Engineer: An isoleucine in one of the target's loops has several binder side chains gathered around it. The target is a cytochrome c domain-containing protein: MKTITKYLCVFLFILFTSNEILAQESTWKAPESANDLKNPFSGNTLAANKGKMIFRQTCVLCHGMKGDGTGGGGVSLNPKPANFLSKRVKDESDGALFWKMSQGNPPMASYKDIFSEDQRWQLVTYIRVLENQQ

The starting binder is a nanobody, numbered sequentially along its chain: QVQLVESGGGLVQAGDSLRLSCAASGRTFSINVMGWFRQAPGKERERVASILVEVGSADYADSVKGRFTISRDNAKRTLYLQMNTLKPEDTAVYYCAAFVSTGRLYWGQGTQVTVSS

Predicted structure:
């Protein structure tokens, strides 16, 4: 009886941790050509601060204050808002992120009309700041 | 659910000023960004100016910097574009646009601005 109980506890612990690993993610991919788009503001603190202002006005509702995809406006969305802090998003190029916010993919809007090219790069630059906060 | 109505367009001479207005109406909603766009005959629509509504931060196309000023009266829910030192190249239909908290982008019907030399 004790040996079986030990294996059941270990098995349940493994299943519990596996469920957390299987969190839903978006399948949205930018084309390979987006990787050729270069961020003119990479590492620029002033640009990141401008991006922060835009992010808080337009992105936070869905992506959350931390950019982790937990914003209250995203609770009912499918696919769920991206977690910018995830390895998947960290591994995407600045050009891919720029392309995605420019193109949009419902429920995420296209921003190419309302934000200038510089403003969209400033947003990308701020997303990288969020990723580097520890 | 958002209605945008532009006014203040007209025929003026080069060097003159005009002030465009955009009245926003509708049920309760949060407008996050507003902007002015223009389209000349045979050309693509271009962004002229935009403003982050809550903080008031404005952004301008290079062709209008120093001549045009975007502003908003929160109490009246009205967006303005002050256009100074108008040039024939500024001739276009000017559109108001609003990006709202639901992720939708709404457009007005446009107002004609014609600048003669």
């Amino acid at each position: 009886m004790k040996t079986i109980t030990k294996y059941l506890c270990v098995f349940l612990f493994i299943l519990f941790t596996s469920n957390e690993i299987l969190a839903q993610e978006s399948t949205w991919k930018a084309p390979e050509s987006a990787n050729d788009l270069k961020n003119p503001f990479s590492g620029n603190t002033l640009a990141a601060n401008k991006g922060k202002m835009i992010f808080r006005q337009t992105c936070v509702l869905c992506h959350g204050m931390k950019g982790d995809g937990t914003g209250g406006g995203g609770v009912s969305l499918n696919p769920k808002p991206a977690n910018f802090l995830s390895k998947r998003v960290k591994d995407e190029s600045d050009g891919a992120l720029f392309w995605k916010m420019s193109q949009g993919n419902p429920p995420m809007a296209s921003y190419k009309d309302i934000f200038s090219e510089d403003q969209r790069w400033q947003l990308v630059t701020y997303i990288r700041v969020l990723e580097n906060q520890q | 659910q958002v209605q945008l109505v532009e006014s203040g367009g007209g025929l003026v001479q080069a060097g003159d000023s005009l002030r465009l207005s955009c009245a926003a109406s509708g049920r309760t909603f949060s407008i996050n960004v507003m902007g002015w766009f223009r389209q000349a005959p045979g050309k693509e629509r271009e962004r002229v100016a935009s403003i982050l509504v809550e903080v008031g931060s404005a952004d301008y196309a290079d062709s209008v910097k120093g001549r045009f000023t975007i502003s908003r009266d929160n109490a009246k829910r009205t967006l303005y574009l002050q256009m100074n030192t108008l040039k024939p190249e500024d001739t276009a239909v000017y559109y108001c646009a609003a990006f709202v908290s639901t992720g939708r982008l709404y457009w007005g019907q446009g107002t004609q601005v014609t600048v003669s030399s």

Analyst: That is the target's I114, which meets the binder's V33, F37 and F99. The binder's L52 rests on helical target residues M53 and I54, while N32 and E54 hydrogen-bond to the target's Q57. All structures and outcomes here are computed, with no affinity measured.

Engineer: Does D59->L, in CDR2, strengthen or weaken the complex?

Analyst: It is predicted to weaken it, so the start remains the working design. The aspartate lies against the target's Q119, whereas the leucine variant has no reliable pose. Leucine may be a poor match for that polar neighbour.

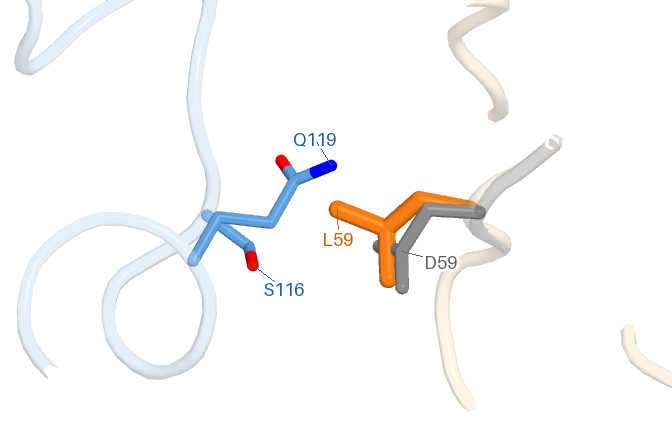
D59->L laid onto the earlier pose near target S116 and Q119, with the old side chain gray, the new one orange and target residues blue. Throughout, dashed lines are the polar contacts of just the one model drawn; the text follows the consensus of the predictions, so the two can differ.

Engineer: Would S50->T/T102->L leave binding unaffected?

Analyst: No, predicted binding rises greatly, and both edits enter the working design. Position 50 in CDR2 grazes the target's I114 and Q119 either way. In CDR3, T102 has no lasting contact, while leucine brushes the target's L61, C62, G73 and P107. Reaching that largely nonpolar patch could help, but this pair cannot apportion the credit.

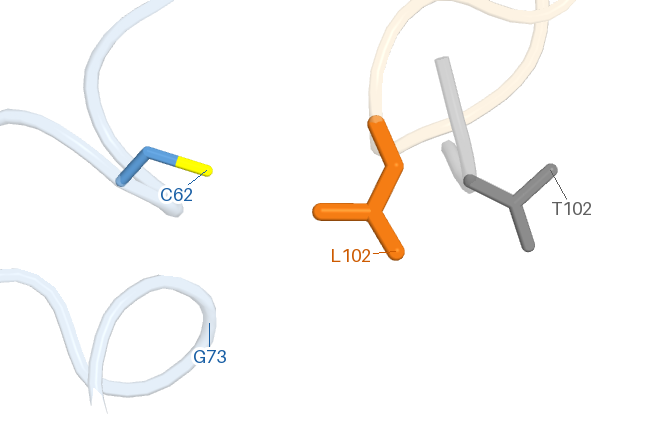
T102->L beside target C62 and G73.

Engineer: Would F99->E, in CDR3, hurt how the binder sticks?

Analyst: Yes, it is predicted to hurt badly, and F99 stays. The ring sits against the target's A109, Y111 and I114; with glutamate, no dependable pose emerges. Burying a charge among those hydrophobic groups is probably costly.

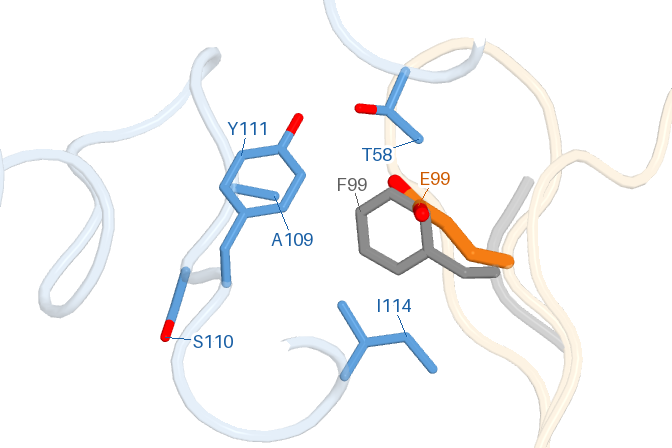
F99->E laid onto the earlier pose, with target T58, A109, S110, Y111 and I114.

Engineer: Would you expect L105->K, also in CDR3, to help engagement?

Analyst: Yes, it should help, and it joins the working design. Leucine only skims the target's D113 and I114, while lysine forms a salt bridge with D113. The binder's L102 also gains a backbone hydrogen bond with target A109. The charge pairing seems to outweigh losses elsewhere, including the bond from binder N32 to Q57.

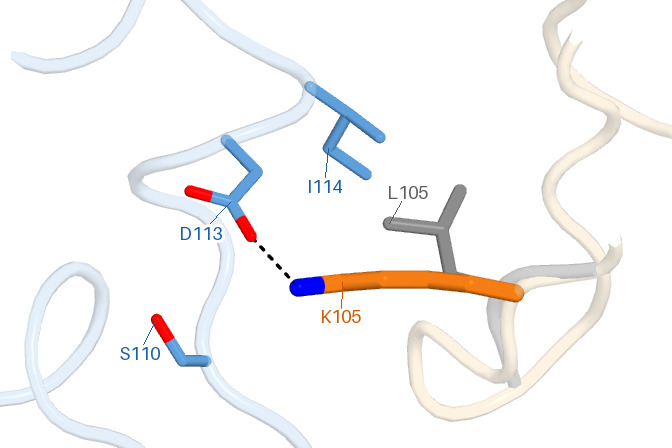
L105->K with target S110, D113 and I114.

Engineer: Is E54->G/V55->I, in CDR2, bad news for binding?

Analyst: Yes, predicted binding suffers, so neither is kept. Glycine preserves the backbone hydrogen bond to the target's Q57 but gives up glutamate's packing there. Position 55 goes from grazing Q57 to resting on target M53, and the L102 bond to A109 disappears. Either edit could be responsible.

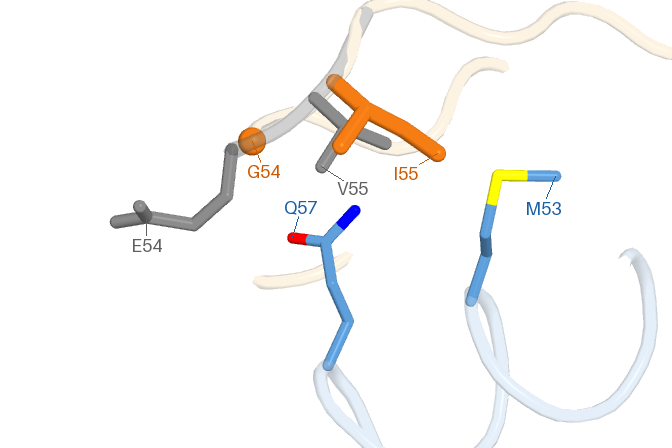
E54->G/V55->I near target M53 and Q57.

Engineer: Does T50->R make the association less stable?

Analyst: Yes, far less stable in the prediction, and T50 stays. Threonine sits lightly by the target's I114 and Q119, while the arginine variant finds no convincing pose. The space is probably too tight for a long, charged side chain.

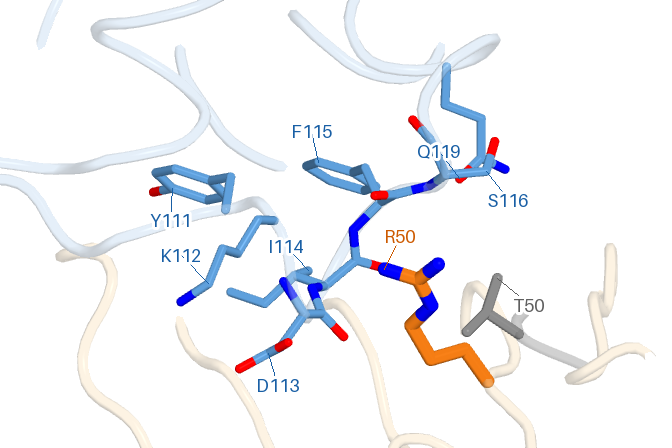
T50->R with target Y111 through S116, and Q119.

Engineer: Does D59->Y make the complex stronger or weaker?

Analyst: Much weaker, by prediction, so it is dropped. Tyrosine lies against the target's S116 as well as Q119, and the binder's R47 gains hydrogen bonds to the backbone of target K112 and D113. Binder E54 loses its packing on Q57, but the contacts hardly explain so large a decline.

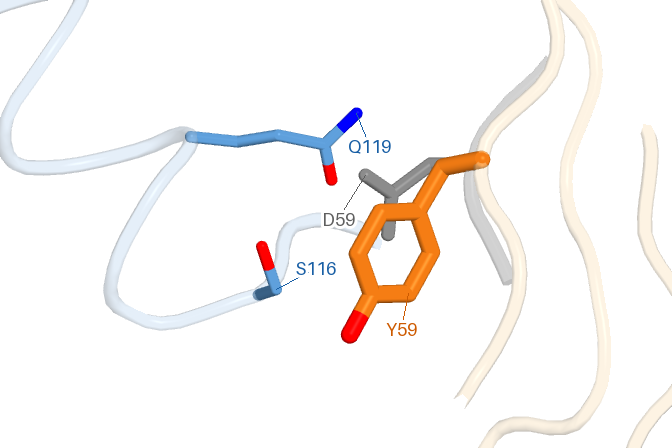
D59->Y beside target S116 and Q119.

Engineer: Is it true that D59->N/G103->L would make no difference?

Analyst: No, computed binding drops sharply, and both are discarded. Asparagine adds hydrogen bonds to the target's Q119 and the I114 backbone. In CDR3, however, G103 has a backbone hydrogen bond to target Y111, whereas leucine merely brushes P107. The L102 bond to A109 goes too. Lost charge, a disturbed loop or both could be the cause.

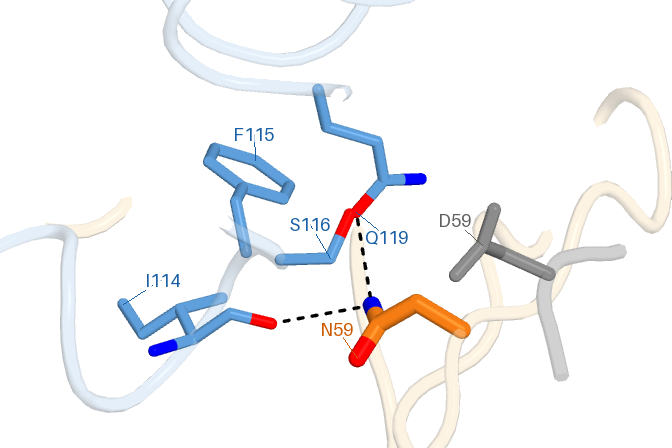
D59->N with target I114, F115, S116 and Q119.

Engineer: Would L102->M harm the binder's grip?

Analyst: No, the prediction shows no real effect, and the working design keeps leucine. Leucine rests on the target's P107 and bonds to A109 through its backbone, while methionine leans on target L77 instead. This region seems to accept either hydrophobic side chain.

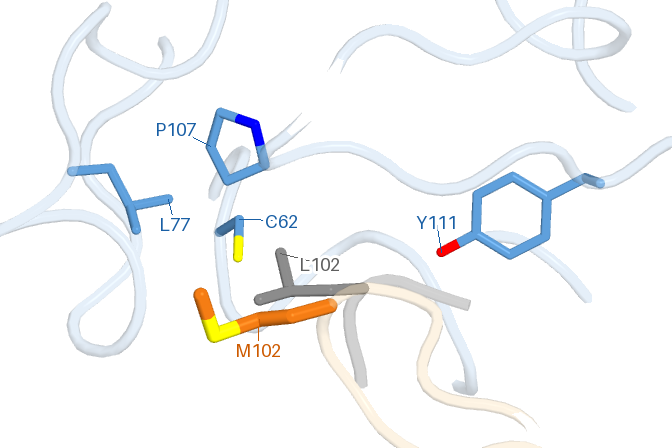
L102->M with target C62, L77, P107 and Y111.

Engineer: Should V33->N/L52->I help the binder engage?

Analyst: No, it is expected to hinder engagement severely, so both are left out. In CDR1, valine meets the target's F115, and asparagine puts a polar amide against both I114 and F115. In CDR2, isoleucine retains leucine's contacts with target I54 and Q57 but loses M53. Either change could spoil the hydrophobic fit.

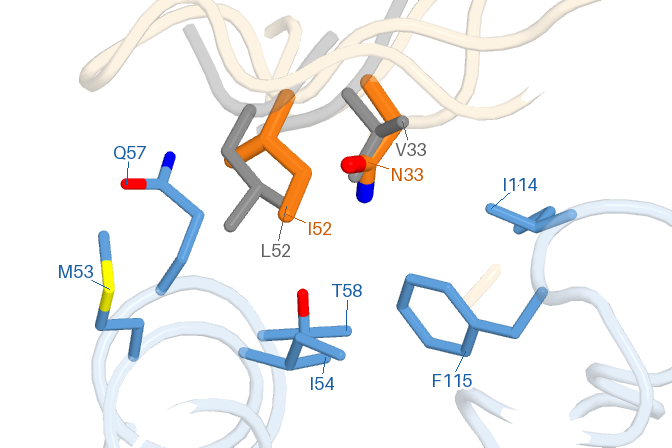
V33->N/L52->I with target M53, I54, Q57, T58, I114 and F115.

Engineer: Is G103->T bad news for the interface?

Analyst: Yes, modelled binding suffers, and glycine stays. Its backbone bond to the target's Y111 gives way to faint contact with P107 and A109. Binder N32 regains its bond to Q57, but the L102 backbone bond and K105 salt bridge both vanish. As with leucine here, a side chain may keep CDR3 from seating closely.

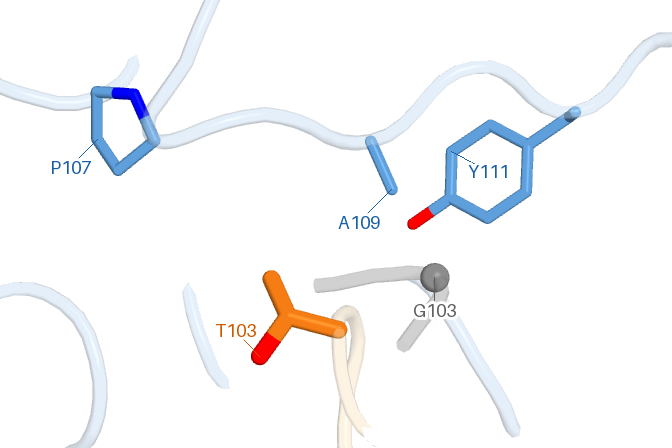
G103->T near target P107, A109 and Y111.

Engineer: Does F99->L destabilize the association?

Analyst: No, the predicted association becomes more stable, and the working design takes it. Phenylalanine by now rests on the target's I114, whereas leucine settles against Y111. The binder's N32 bonds to Q57 again, F37 returns to I114, and K105 adds a hydrogen bond to the target's S110 backbone, though L102 loses its A109 bond. A smaller hydrophobic group may let its neighbours fit better.

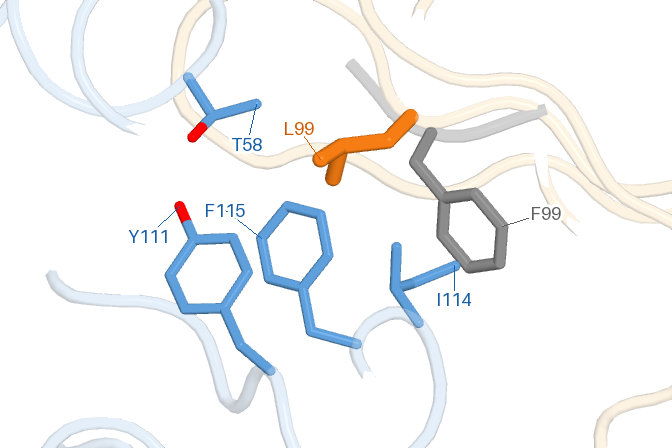
F99->L with target T58, Y111, I114 and F115.

Engineer: Does D59->V tighten or loosen the complex?

Analyst: It is predicted to loosen it greatly, so aspartate remains. Valine still touches the target's Q119. The binder's R47 gains backbone bonds to K112 and D113, as it does with tyrosine, while K105 loses its packing on D113. Every replacement tried at 59 removes a negative charge, which may matter, although no salt bridge to the target explains it.

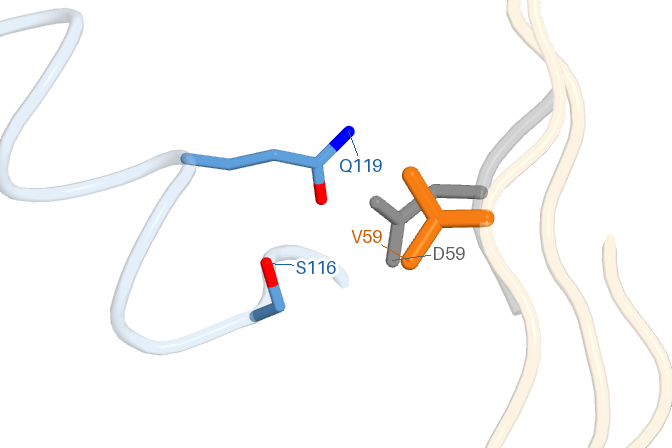
D59->V beside target S116 and Q119.

Engineer: Would K105->F leave binding as it is?

Analyst: No, predicted binding falls steeply, and lysine is retained. Phenylalanine keeps contact with the target's I114 but forfeits the D113 salt bridge and the S110 hydrogen bond. Together with the original leucine, this suggests that hydrophobic bulk cannot replace the positive charge.

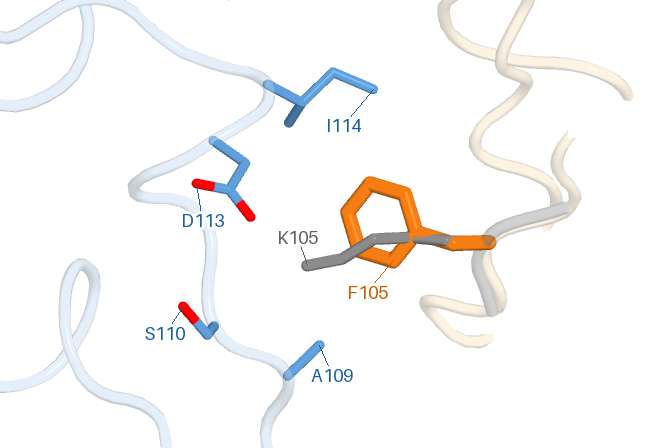
K105->F with target A109, S110, D113 and I114.

Engineer: Would T50->S hurt the binder's hold?

Analyst: Yes, it is predicted to hurt, so threonine stays. Both residues only graze the target's I114 and Q119, but with serine the binder's K105 stops packing against D113 and I114, and L99 picks up I114. Threonine's extra methyl may steady the arrangement. This reversal suggests that S50->T contributes to the earlier paired gain.

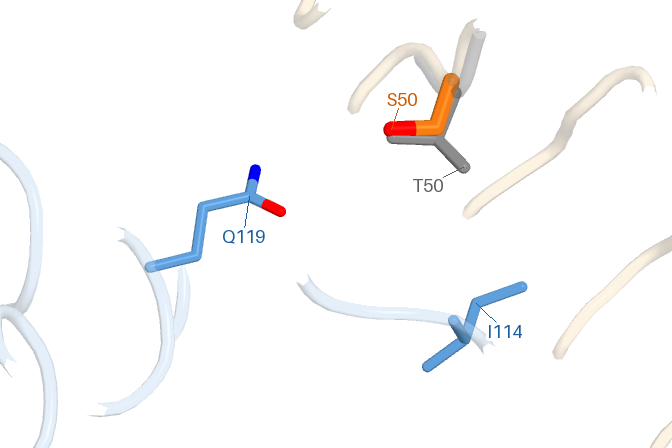
T50->S near target I114 and Q119.

Engineer: Which design comes out best overall?

Analyst: The one carrying S50->T/F99->L/T102->L/L105->K, with a confidently modelled interface and far better predicted binding than the start: QVQLVESGGGLVQAGDSLRLSCAASGRTFSINVMGWFRQAPGKERERVATILVEVGSADYADSVKGRFTISRDNAKRTLYLQMNTLKPEDTAVYYCAALVSLGRKYWGQGTQVTVSS

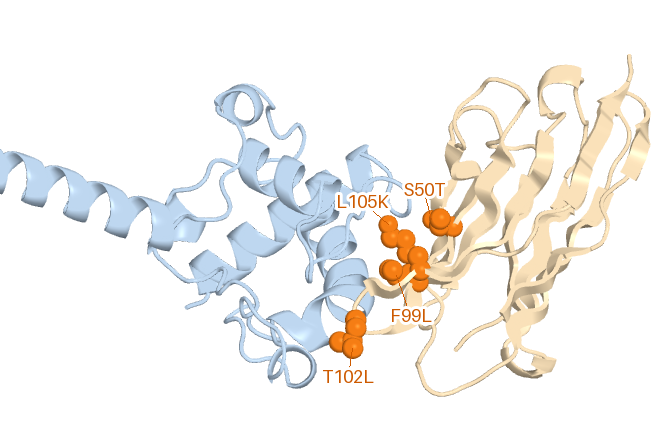
The whole final complex, with the target pale blue, the binder pale orange and the side chains that differ from the start as orange spheres.

Engineer: So what does this target want from a binder?

Analyst: The predictions favor hydrophobic cover for the target's Y111, I114 and F115, supplied by the binder's L99, F37 and V33, with lysine at 105 to pair with target D113. On the helical side, they favor keeping the binder's N32, L52, E54 and V55 around target Q57, though the evidence there comes from contacts and paired edits. Binder position 102 takes leucine or methionine, 50 does best with compact threonine, 103 with glycine and 59 with aspartate.

They disfavor a negative charge at 99, a long charged side chain at 50, added bulk at 103, hydrophobic residues at 105 and replacing D59, even when the replacement makes more contacts.